# Single-residue changes in a nanobody against a Cupriavidus HEAT repeat protein

## The starting design

The starting design was a 123-residue nanobody (VHH), modelled with all three CDR loops against a largely helical surface of a HEAT repeat domain-containing protein from Cupriavidus. Residues are numbered sequentially along each chain, not by an antibody scheme.

Target sequence: MTMKYQDIMEIPKSQVDLALGSNLPETVANACLSIAHFEKDWKWVLERLCGVANDVSQLSSLRNLAVTCIGHVVRTNPTANTDIMRHILEQFANDPKISGAASDALDDLKIFGGRIDADNG

Starting nanobody: QVQLQESGGGLVQAGGSLRLSCAASGRTASNLNIGWFRQAPGKEREFVTAIGWLFGDTNYADSVKGRFTISRDNAKNTAYLQMNSLKPEDTAVYYCAGAYVTVELGVETAKYWGQGTQVTVSS

The two are predicted to dock like this:
């Protein structure tokens, strides 16, 4: 239980973009986890995680981690459940290398990001 | 692989305007953050502006705020830089840059660069 926060090394926001561009997979992975768990600007976070997932030159394990992190961000930030995010995750679900993580993230949109318009009209 | 192609550079009098275009082509070209950098003779390449692909957020260098506007047309995979109220110090080669994560740090983070287009502002 204590491993969850204690195993993720938070990095300063100013270092994130260089870390995400590192050729060391562990550095990229930690940056994804750090911003998903500790940064509050979900828009800024999702731009970066989607960038990692979109980079087809990146290791599939890191792309999958980025998509899993997207699911976490949506689960913890319901306002991030937008049509844009749903469409992007549907595109990721069409890529067999990341489709499992994308399907899980889409389920998170359904459960946690489901701001459904009220039946007031 | 993504390719970036700039256009729209040229000679203009101070106070005038130019519009630069950056057409992106290739697989996942629609999913790039696009930015502009410039390099004046004897100076380092410097950030001018960027626009995000996901949410369309923009960022501008202080020296161009209020005069330059970046936009994009996702249907054409093209970013535009509208440059108004041009000054002689805006004279430079302007480069389009692209990245999946961020373009703003230049050579450390940009994945793709265009060839550059010359903008010359005469007094």

In CDR1, N31 hydrogen-bonded to target N54. In CDR2, W53, L54 and F55 covered a mostly nonpolar patch that included target L46, C50, I84 and I88, while D57 lay near the like charge of target E47. CDR3 stretched from target D17, L18 and L20 across G51 to D55, which formed a salt bridge with nanobody K111.

All structures and outcomes described here came from computation, and none was measured in an experiment. Each variant was built on the running best, initially the starting design, and compared with it.

## A99V

Nanobody A99, in CDR3, made no steady contact with the target. After its change to valine, predicted affinity was reduced.

V99 did not engage the target either, and contacts elsewhere were lost: nanobody W53 with target N54, nanobody L54 with target C50, and nanobody V101 with target G51. The larger, branched side chain may have disturbed the way the loops sat together. The change was not kept.

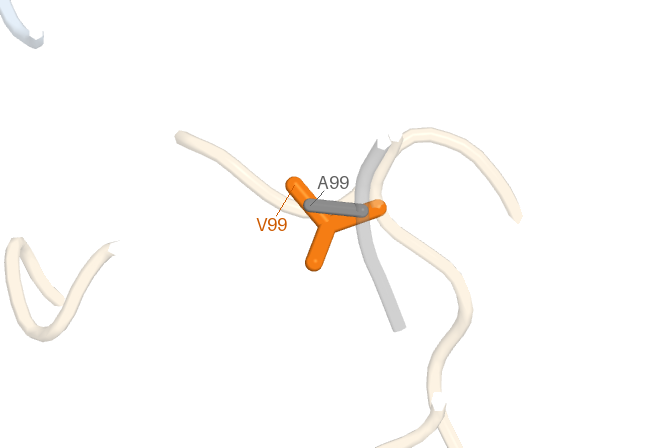
Close-up of A99V, with the old side chain in gray and the new one in orange; target residues, blue in these close-ups, are too distant to be drawn here. Each close-up shows one of several predicted models, with close polar atoms joined by dashes; a bond that most other predictions lack is treated as absent in the text.

## K111R

Nanobody K111, in CDR3, formed a salt bridge with D55 in a target loop. Changing it to arginine seemed not to matter for predicted binding.

R111 kept the salt bridge and added a hydrogen bond to target S57. Either positive side chain evidently suited the aspartate, and the extra bond may have been worth little at a site where water could compete for it. Lysine was retained.

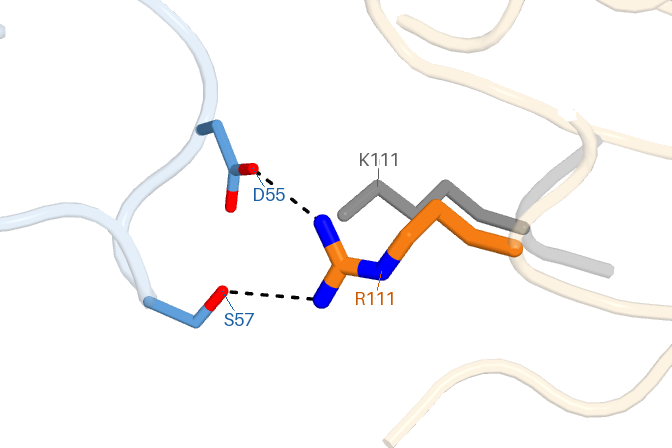
Close-up of K111R with target D55 and S57.

## L105F

Nanobody L105, in CDR3, rested against target L18. The predicted effect of placing phenylalanine there was weaker binding.

F105 found no stable contact with the target. Nanobody T102 gained a hydrogen bond to target R48, but nanobody V101 lost touch with target G51. The rigid ring probably could not settle against L18 as leucine had, so the extra hydrophobic bulk went unused. Leucine stayed.

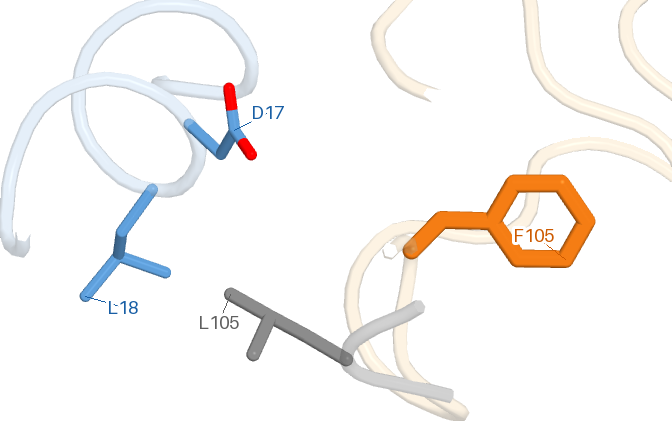
Close-up of L105F with target D17 and L18.

## L54E

Nanobody L54, in CDR2, lay among target L46, E47, C50, I84, M85 and I88. In the model, changing it to glutamate seemed to hurt binding severely.

The variant could not be placed on the target with confidence, so no new contacts could be assigned. A carboxylate in the original position would have been stripped of water among nonpolar side chains and held near the negative charge of target E47, both likely to be costly. The change was rejected.

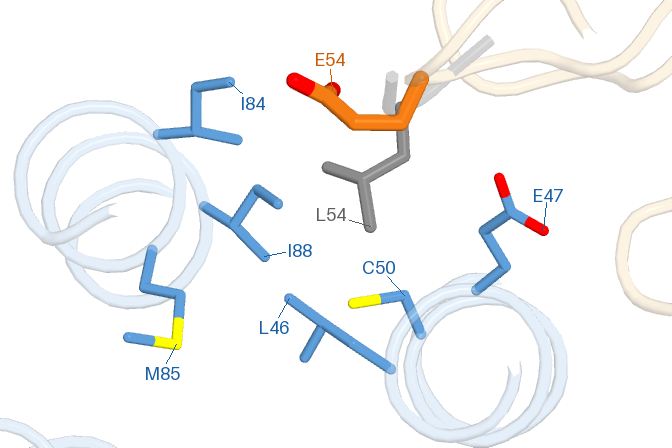
Close-up of L54E with target L46, E47, C50, I84, M85 and I88.

## L54W

The same nanobody leucine, in its largely hydrophobic surroundings, was changed to tryptophan. Set against the running best, this variant was far inferior in predicted binding.

W54 touched target E47, C50 and I88 but not L46, I84 or M85. Nanobody T102 gained a hydrogen bond to target D17, while nanobody W53 and V101 lost their respective contacts with target N54 and G51. Hydrophobic character alone was apparently insufficient, and the broad indole probably fitted the space between the helices poorly. The running best was unchanged.

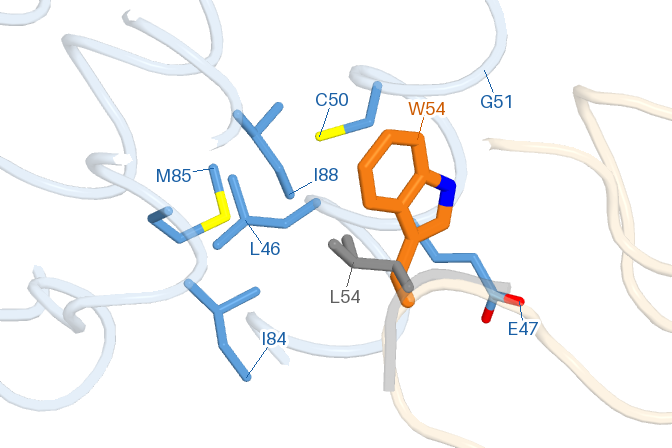
Close-up of L54W with target L46, E47, C50, G51, I84, M85 and I88.

## N31T

Nanobody N31, in CDR1, lay against target N54 and hydrogen-bonded to it. After its change to threonine, predicted affinity improved.

T31 still touched target N54 but no longer formed the hydrogen bond, and nanobody W53 lost contact with that residue. However, nanobody T28 now hydrogen-bonded to the backbone of target N54, nanobody R27 reached target V56, and nanobody T102 hydrogen-bonded to target D17. The more compact side chain may have let CDR1 settle so that its neighbours could engage, repaying the lost bond. This variant became the running best.

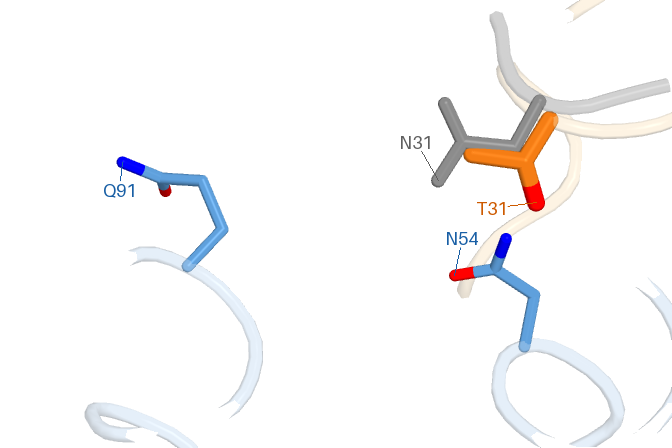
Close-up of N31T with target N54 and Q91.

## V101T

In the running best, CDR3 residue V101 contacted target L20, G51 and V52. Changing it to threonine seemed to help predicted binding.

T101 touched the same residues, so the contacts did not explain the gain. Threonine keeps the branched shape of valine while replacing a methyl group with a hydroxyl, which might suit a partly exposed site, but no new hydrogen bond to the target appeared. The change was carried forward together with N31T.

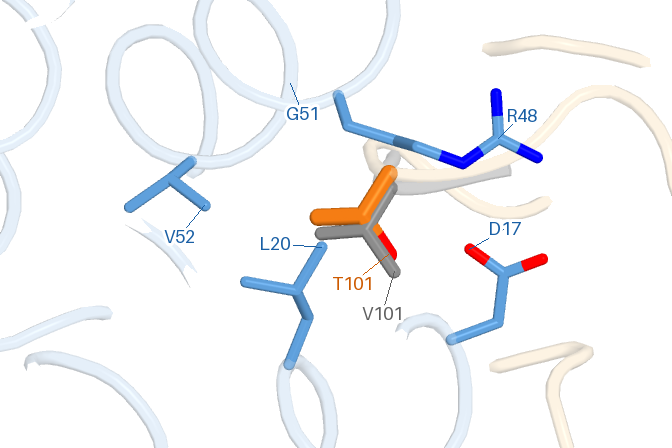
Close-up of V101T with target D17, L20, R48, G51 and V52.

## Y100P

Nanobody Y100, in CDR3, lay across target G51, N54 and D55. The predicted effect of proline at this position was much weaker binding.

P100 only grazed target G51 and D55. Nanobody L54 traded target L46 for C50 and I84, and nanobody T31 gained a hydrogen bond to target N54 as nanobody T28 lost its own. A glycine in a helix leaves a flat opening that an aromatic ring can cover. Proline probably left it largely bare and may also have strained the loop. Tyrosine was retained.

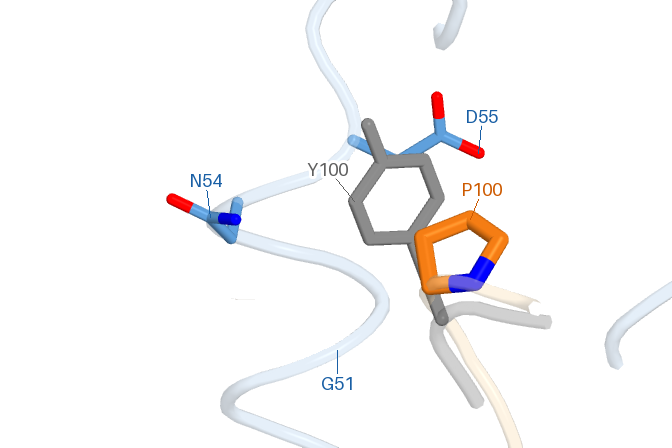
Close-up of Y100P with target G51, N54 and D55.

## F55L

Nanobody F55, in CDR2, leaned on target K43 and E47. Changing it to leucine seemed to do substantial harm to modelled binding.

L55 contacted target K43 and W44, leaving E47. New hydrogen bonds joined nanobody T31 to target N54 and the backbone of nanobody L54 to target E47. However, nanobody R27 and T28 lost their hold on target V56 and N54, and nanobody T101 left target L20. The flat phenyl ring probably spanned the aliphatic stems of the lysine and glutamate better, helping to position the whole nanobody. The change was discarded.

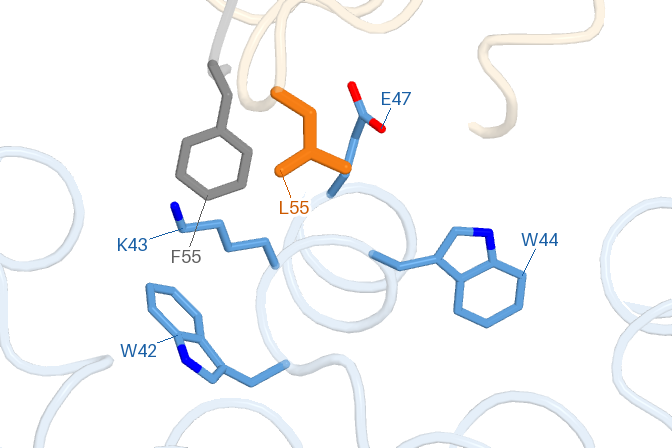
Close-up of F55L with target W42, K43, W44 and E47.

## T101R

Nanobody T101, which sat against target L20, G51 and V52, was changed to arginine. Compared with the running best, the variant was predicted to bind far less well.

R101 kept only the contact with target L20. A salt bridge between nanobody E104 and target R48 disappeared, as did the contact of nanobody T109 with target D17. A site that accommodated valine and threonine was probably too confined for a long side chain, and a positive charge near target R48 may have added to the cost. Threonine stayed.

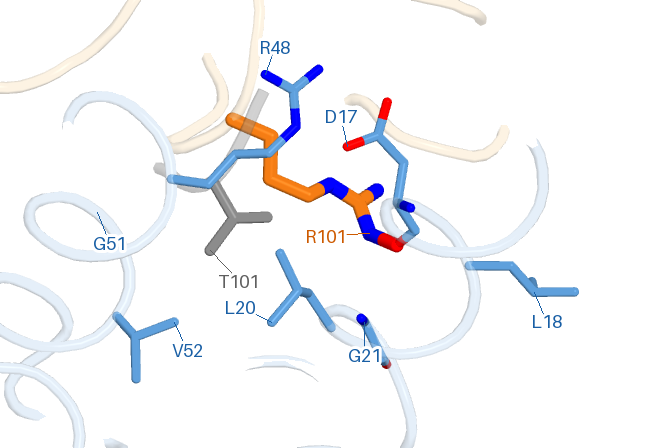
Close-up of T101R with target D17, L18, L20, G21, R48, G51 and V52.

## L54G

In the running best, nanobody L54 made its steady contacts with target L46 and E47. After its change to glycine, predicted affinity was greatly reduced.

The modelling gave no reliable placement for this variant. Glycine removes the side chain and loosens the backbone, so CDR2 presumably lost a hydrophobic anchor along with some of its shape. The change was not adopted.

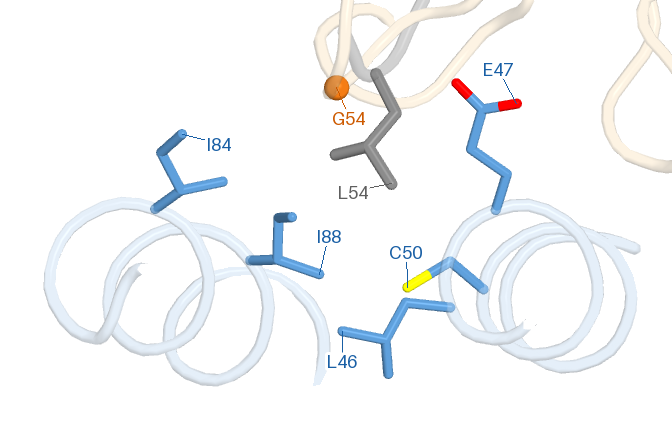
Close-up of L54G with target L46, E47, C50, I84 and I88.

## L54P

Nanobody L54, lying against target L46 and E47, was changed to proline. This seemed to hurt predicted binding considerably.

The nanobody shifted on the target, and P54 met target C50, I84 and I88 instead. Hydrogen bonds formed from nanobody S30 to target Q91 and from nanobody T31 to target N54, but the interactions of nanobody R27 and T28 were lost. The short ring probably could not reproduce the reach of leucine, and the new polar contacts did not compensate. Leucine was kept.

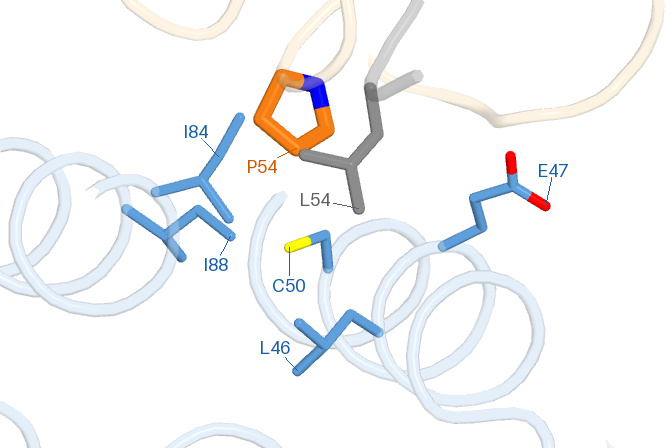
Close-up of L54P with target L46, E47, C50, I84 and I88.

## V103L

Nanobody V103, in CDR3, only brushed target E47. The expected effect of changing it to leucine was much weaker binding.

L103 had no persistent target contact. Nanobody L105 gained a contact with target D17, but nanobody T101 lost target G51, and nanobody R27 and T28 again disengaged. So large an effect from so marginal a contact suggested that this position influenced the shape of CDR3, and through it the seating of the other loops. The change was dropped.

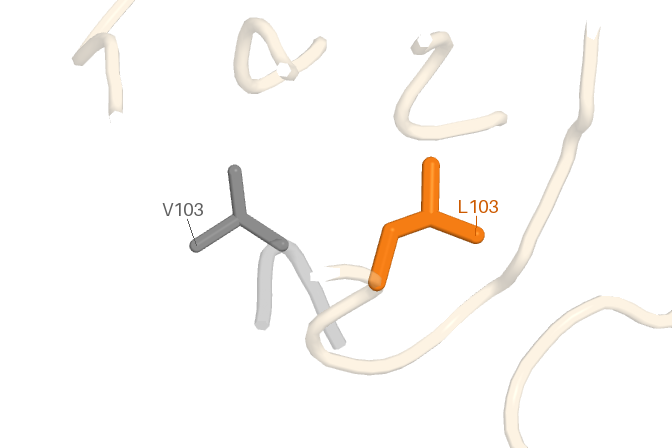
Close-up of V103L, with the previous nanobody laid onto the new pose and no target residue near enough to be drawn.

## L54Y

Nanobody L54, in contact with target L46 and E47, was changed to tyrosine. In the model, this seemed to impair binding markedly.

Y54 lay against target I84, M85 and I88 and no longer touched L46 or E47. Like tryptophan and proline, it found hydrophobic partners but missed L46. Taken together, the variants at this position suggested a site that required both the nonpolar character and the particular shape of leucine. The running best stood.

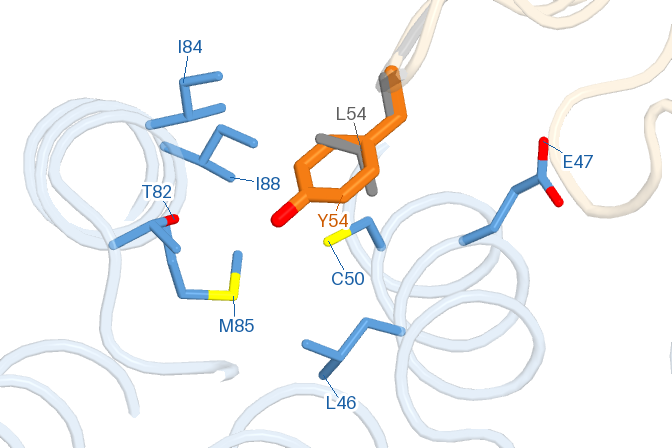
Close-up of L54Y with target L46, E47, C50, T82, I84, M85 and I88.

## T28V

Nanobody T28, in CDR1, hydrogen-bonded to the backbone of target N54. Its valine variant was set against the running best, and predicted binding was found to be far inferior.

V28 touched target N54 without forming the hydrogen bond. Because the two side chains are nearly the same shape and no other contact changed, the loss pointed to the threonine hydroxyl. A methyl group in its place probably left a polar backbone group without a partner. Threonine was retained.

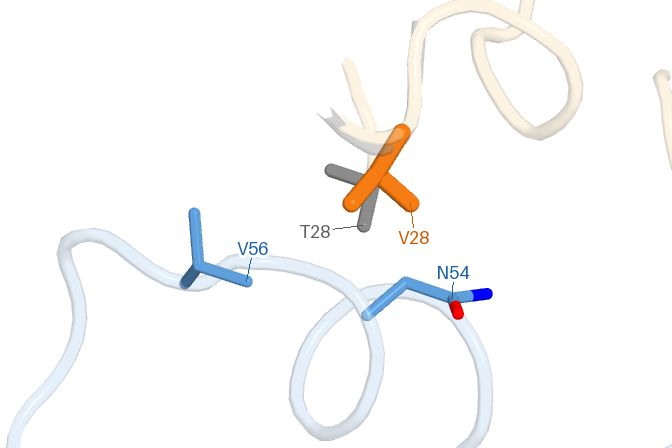
Close-up of T28V with target N54 and V56.

## V103P

Nanobody V103, in slight contact with target E47, was changed to proline. Predicted affinity for the target improved.

P103 sat firmly against target E47. Nanobody T28 gained a contact with target V56, although nanobody T101 lost target G51. Proline restricts the backbone and may have held CDR3 in a shape suited to this surface, consistent with the poorer result for the longer, more flexible leucine. This variant became the running best.

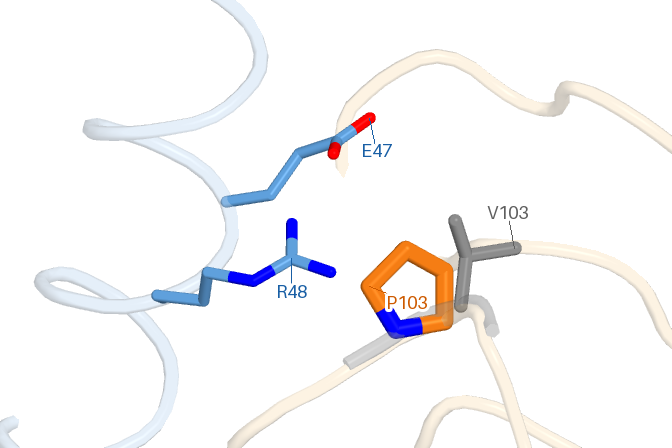
Close-up of V103P with target E47 and R48.

## The final design

The best design overall carried N31T, V101T and V103P. Its interface was modelled with confidence, and its predicted binding was far better than that of the starting design.

Final nanobody: QVQLQESGGGLVQAGGSLRLSCAASGRTASTLNIGWFRQAPGKEREFVTAIGWLFGDTNYADSVKGRFTISRDNAKNTAYLQMNSLKPEDTAVYYCAGAYTTPELGVETAKYWGQGTQVTVSS

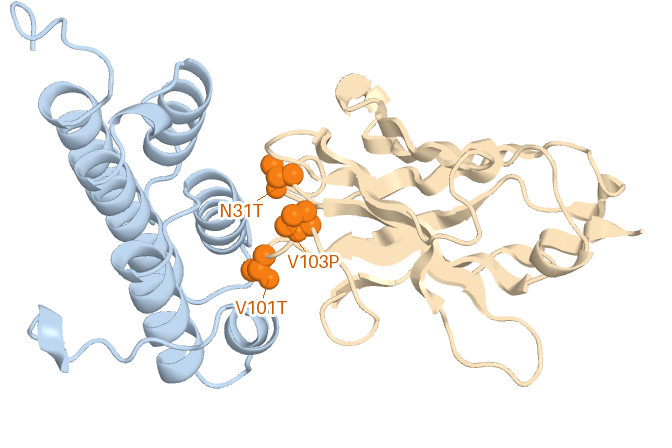
The whole final complex, with the target in pale blue, the nanobody in pale orange and the side chains that differ from the start as orange spheres.

## What the target wants from a binder

In CDR2, the predictions favored leucine at position 54 against target L46 and E47, and phenylalanine at 55 across target K43 and E47. In CDR1, they favored a hydroxyl at 28 for the backbone of target N54, with a compact threonine at 31.

In CDR3, they favored tyrosine at 100 over target G51, a small branched residue at 101 beside target L20 and V52 (threonine ahead of valine), and proline at 103 against target E47. Lysine and arginine served about equally at 111, opposite target D55. Nanobody W53, T102 and E104 also contributed contacts, to target I88, D17 and R48, but were never varied.

The predictions disfavored glutamate, glycine, proline or an aromatic ring at nanobody position 54, and added bulk at 99, 101, 103 or 105. Proline and the exchange of valine for threonine were each favored at one site and disfavored at another, and extra hydrogen bonds did not by themselves improve a design. Overall, the predictions favored side chains that fitted closely and kept all three loops seated together.